Student: The target is the bacterial outer membrane lipoprotein Blc: MSEVTAIPSLDLNRYLGRWYEIVRLPLKYEEDAATDITANYSLDNNGKIRVDNRCFDNNNQPKQARGQAEPVDATNAKLKVNFLPAALRWIPFTDGDYWVLKIDPEYRVALVGTPDRKFLWVLARESAISESTLEDYLAEARRQGFDLKSLIRPRNTGREVSDAMLEKQ

The starting minibinder is: GGTVLDSEDEEMTLEIVSEVLLRLARKGRESQFKKLLDYFSKEEVKKILDYIRENMSPEEVAIIFNFKRRVL

Tutor: All structures and binding effects here are model predictions, so experiments might show something different.

Student: Would V4P+I16L tighten or loosen the grip on the target?

Tutor: Loosen it, the predictions say. In the starting design, the binder's loop residue V4 touches target L88, and I16 in helix 1 rests against target F83, L84 and T94. The variant has no dependable placement. Proline restricts the backbone and leucine branches differently from isoleucine, so either could be responsible.

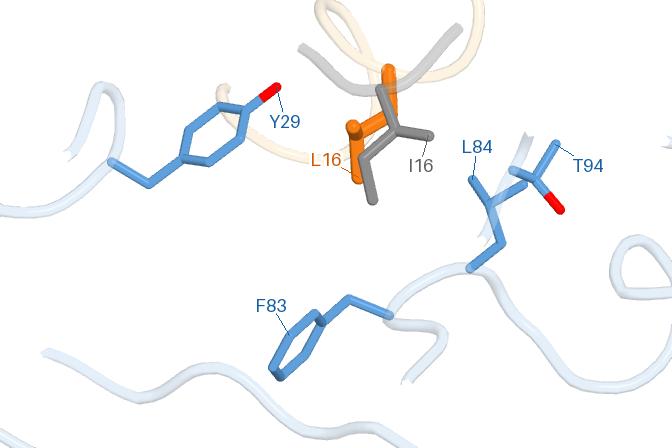
I16L beside target Y29, F83, L84 and T94, with the old side chain gray, the new one orange and target residues blue. Dashes in these pictures mark polar contacts in a single prediction; only those that persist from model to model count as bonds in the text.

Student: How would you rate F40Q as a modification?

Tutor: Harmful to predicted binding. The binder's F40, in a loop, lies against target L88, and with glutamine the complex becomes uncertain. A polar amide is probably a poor replacement for a ring beside that greasy side chain.

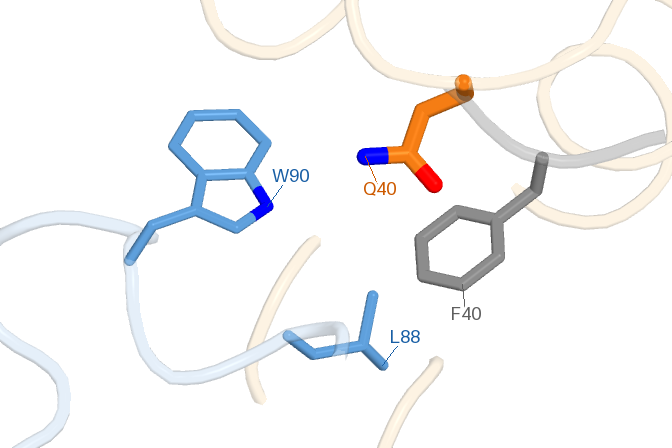
F40Q with target L88 and W90.

Student: Good or bad for binding: E8D+D9E?

Tutor: Neither, as modelled, so the parent sequence stays. Both binder loop residues originally form salt bridges with target R66. Afterward, D8 has no lasting partner, E9 hydrogen-bonds to the R66 backbone, and binder E15 gains contact with target K28. Those salt bridges seem dispensable, or their loss is offset.

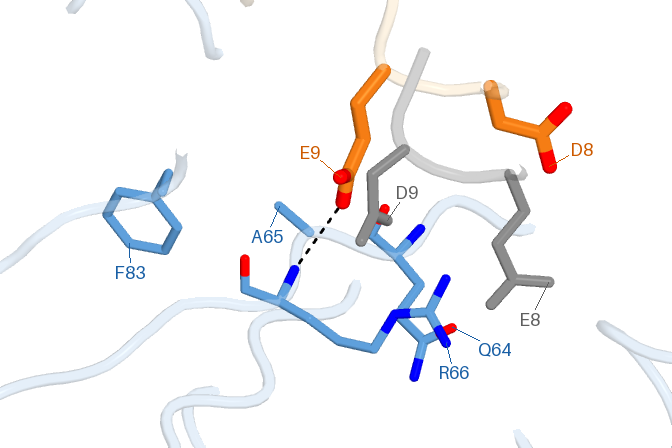
E8D+D9E near target Q64, A65, R66 and F83.

Student: Is L36M deleterious to binding?

Tutor: No, it is predicted to be neutral and is not kept. Either hydrophobic side chain at this helix 2 position meets target I91. Binder M12 also picks up target A65, without evident benefit.

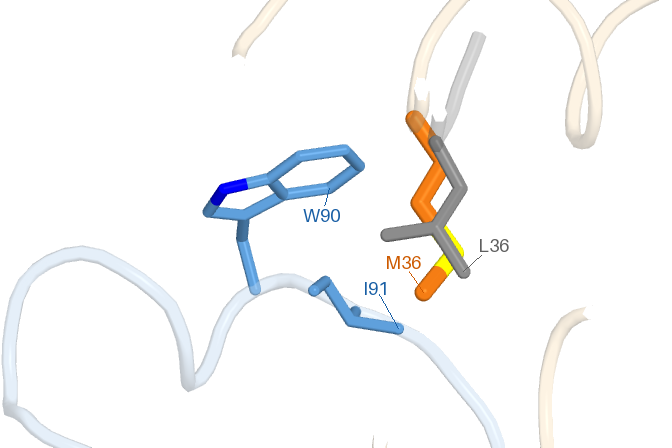
L36M with target W90 and I91.

Student: Relative to the parent sequence, is E15D a tighter or a looser binder?

Tutor: Far tighter, by prediction, and it becomes the parent sequence. In helix 1, the binder's E15 simply leans on target Y29. D15 keeps that contact, hydrogen-bonds to Y29 and forms a salt bridge with target K28. The shorter side chain seems to hold its carboxylate where both partners can reach it. Elsewhere, binder M12 gains target A65, while binder L24 loses target F93.

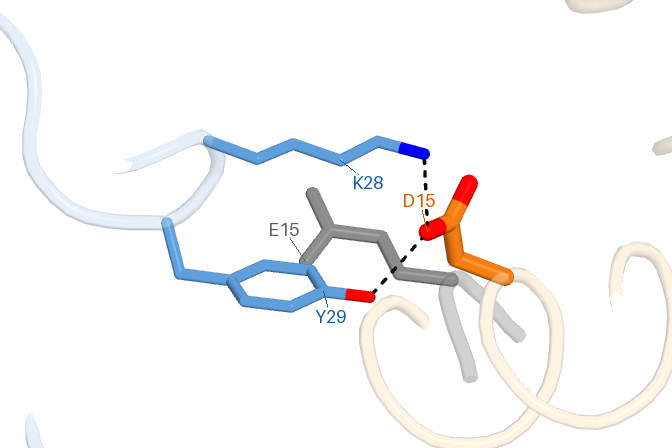
E15D with target K28 and Y29.

Student: Would D9V+D15V bind better or worse than the parent sequence?

Tutor: Much worse, in the prediction, with no reliable binding arrangement. Binder D9 now only grazes target Q64, A65 and R66, whereas valine at 15 cannot supply the salt bridge to target K28 or the hydrogen bond to Y29. That makes D15V the likelier cause, though the pair does not isolate it.

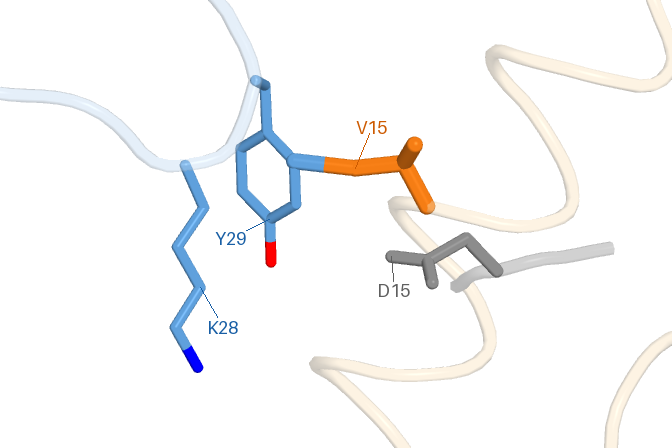
D15V with target K28 and Y29.

Student: Would V4Y tighten or loosen the grip?

Tutor: It is expected to loosen it. The binder's tyrosine retains valine's contact with target L88 and reaches A87 too. The contacts do not explain the decline, but touching more target evidently need not help.

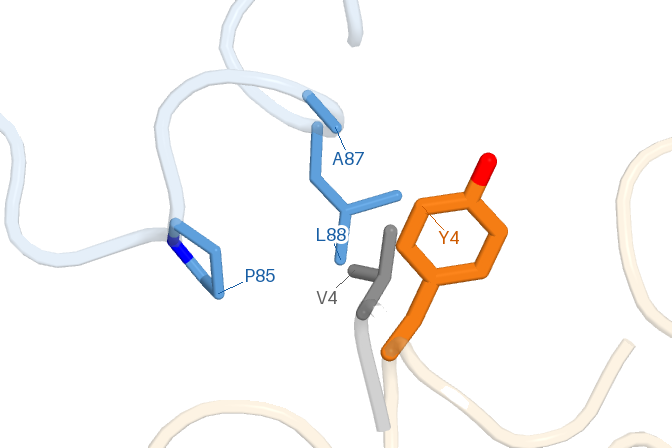
V4Y near target P85, A87 and L88.

Student: How would you rate M12F+L36V?

Tutor: Beneficial to modelled binding, and both substitutions enter the parent sequence. In helix 1, binder M12 touches target Y29, A65 and F83; F12 trades A65 for L84, plausibly suiting these aromatic and hydrophobic neighbors. Binder V36, like L36 in the parent sequence, meets target W90 and I91. Binder V20 and L24 gain target F93, while binder E19 loses its salt bridge to target K28. Neither substitution can take sole credit.

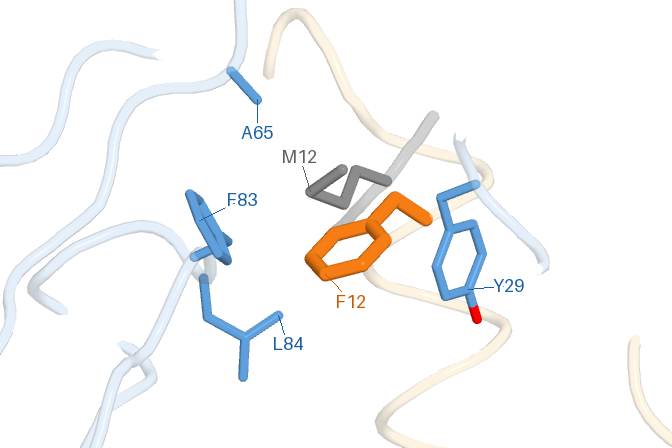
M12F with target Y29, A65, F83 and L84.

Student: Good or bad for binding: I16V?

Tutor: Neither, by prediction, so I16 stays. The binder's smaller valine keeps target L84 and T94 but lets go of Y29. Isoleucine's extra reach appears to matter little.

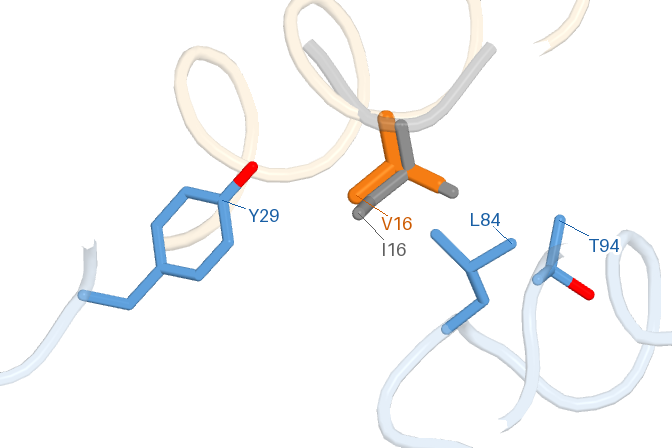
I16V near target Y29, L84 and T94.

Student: Is K35R deleterious?

Tutor: No, its computed effect is neutral, and K35 remains. In the binder's helix 2, both residues lie along target W90. Each offers a long, positively charged side chain to the ring, which may make them interchangeable.

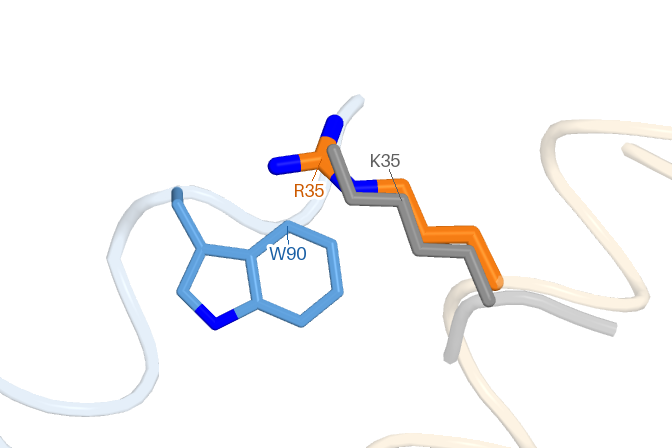
K35R with target W90.

Student: Is V20A a tighter or a looser binder than the parent sequence?

Tutor: Much tighter, as modelled, and it is carried forward. The binder's V20, in helix 1, touches target I91 and F93; alanine retains only F93. The binder shifts, and its L24 gains target P92. Less bulk may let the helix settle better against this loop, and alanine also favors helices.

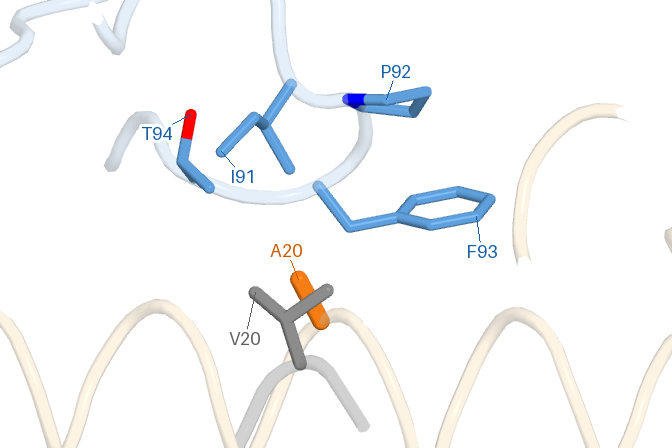
V20A near target I91, P92, F93 and T94.

Student: Would L24D bind better or worse?

Tutor: Far worse than the parent sequence, the predictions suggest. The binder's L24, in helix 1, covers target P92 and F93, and aspartate leaves the binder without a convincing placement. Burying a charge against those nonpolar rings is probably costly.

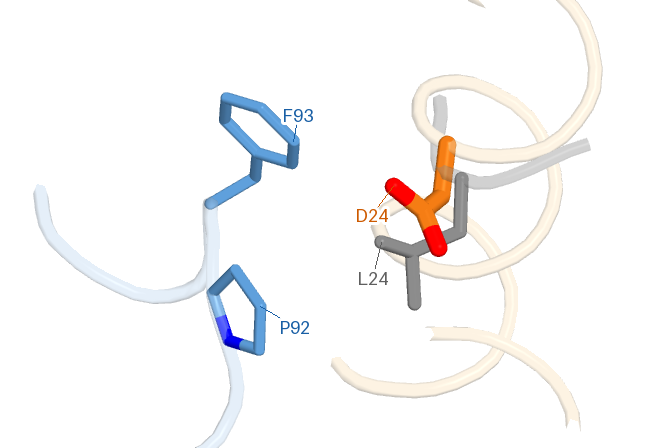
L24D with target P92 and F93.

Student: Would Y39L tighten or loosen the grip?

Tutor: Loosen it, by prediction. Leucine in the binder's helix 2 still meets target L88 and W90, as tyrosine does. However, the binder moves, separating its A20 from target F93 and its F40 from target I91. The broad ring may help seat the whole interface.

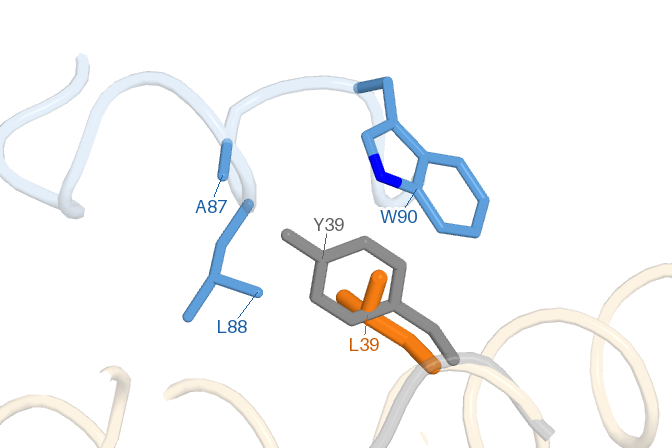
Y39L near target A87, L88 and W90.

Student: How would you rate L24Y?

Tutor: Harmful to computed binding. Tyrosine keeps leucine's contacts with target P92 and F93 and adds a hydrogen bond to the P92 backbone. But the binder repositions: its R29 gains target F93 and its Q32 gains target P92, while its A20 and K27 lose F93. Together with L24D, this suggests the position needs a nonpolar side chain of moderate size.

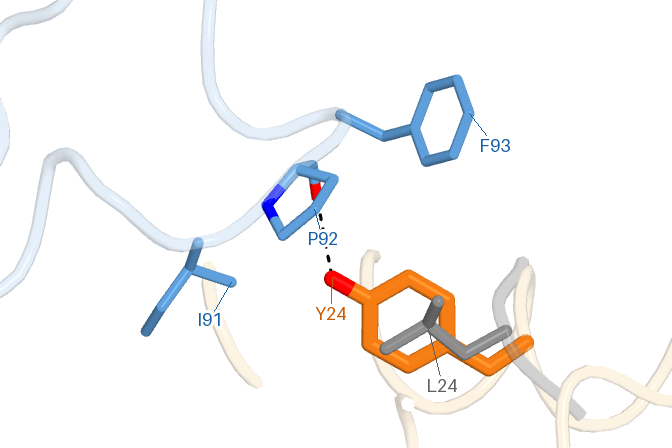
L24Y with target I91, P92 and F93.

Student: Good or bad for binding: T13S+A20D?

Tutor: Very bad, as predicted, with no trustworthy complex. In the parent sequence, binder T13 in helix 1 touches target L84, and binder A20 touches target F93. Serine removes a methyl group, while aspartate brings charge into a hydrophobic spot that seems to favor little bulk. I suspect A20D, but the effects cannot be separated.

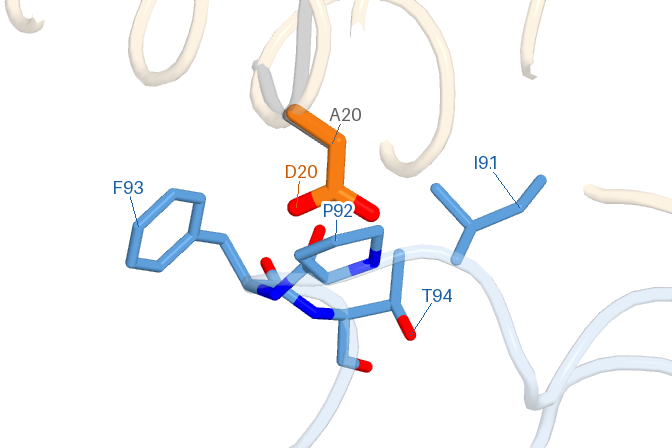
A20D near target I91, P92, F93 and T94, with the variant laid onto the earlier design's pose.

Student: Which design comes out best overall?

Tutor: The one carrying M12F+E15D+V20A+L36V, which has a confidently modelled interface and is predicted to bind far better than the start: GGTVLDSEDEEFTLDIVSEALLRLARKGRESQFKKVLDYFSKEEVKKILDYIRENMSPEEVAIIFNFKRRVL

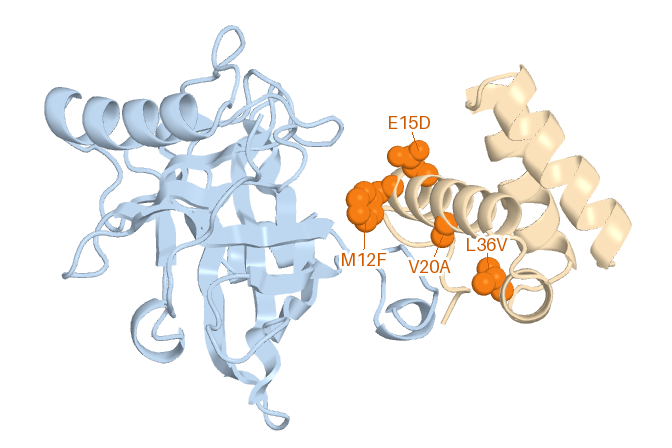
The whole final complex, with the target pale blue, the binder pale orange and side chains that differ from the start as orange spheres.

Student: What does this target want from a binder?

Tutor: The predictions favor nonpolar coverage of the target's stretch from F83 to T94, with a short acidic residue, binder D15, engaging target K28 and Y29. In helix 1, they favor small A20 against target F93 and medium-sized, hydrophobic L24 against P92 and F93. Binder F12, whose benefit appears only alongside V36, joins T13 and I16 around target L84, and valine also serves at 16.

Farther along the binder, they favor aromatic Y39 against target L88 and W90, and F40 against L88 and I91. Position 36 accepts several hydrophobic side chains, and 35 takes lysine or arginine.

They disfavor charge at binder position 24 and probably 20, tyrosine at 4 or 24, leucine at 39, glutamine at 40, and probably losing the acid at 15. An added contact or hydrogen bond may not pay if the rest of the binder shifts to accommodate it.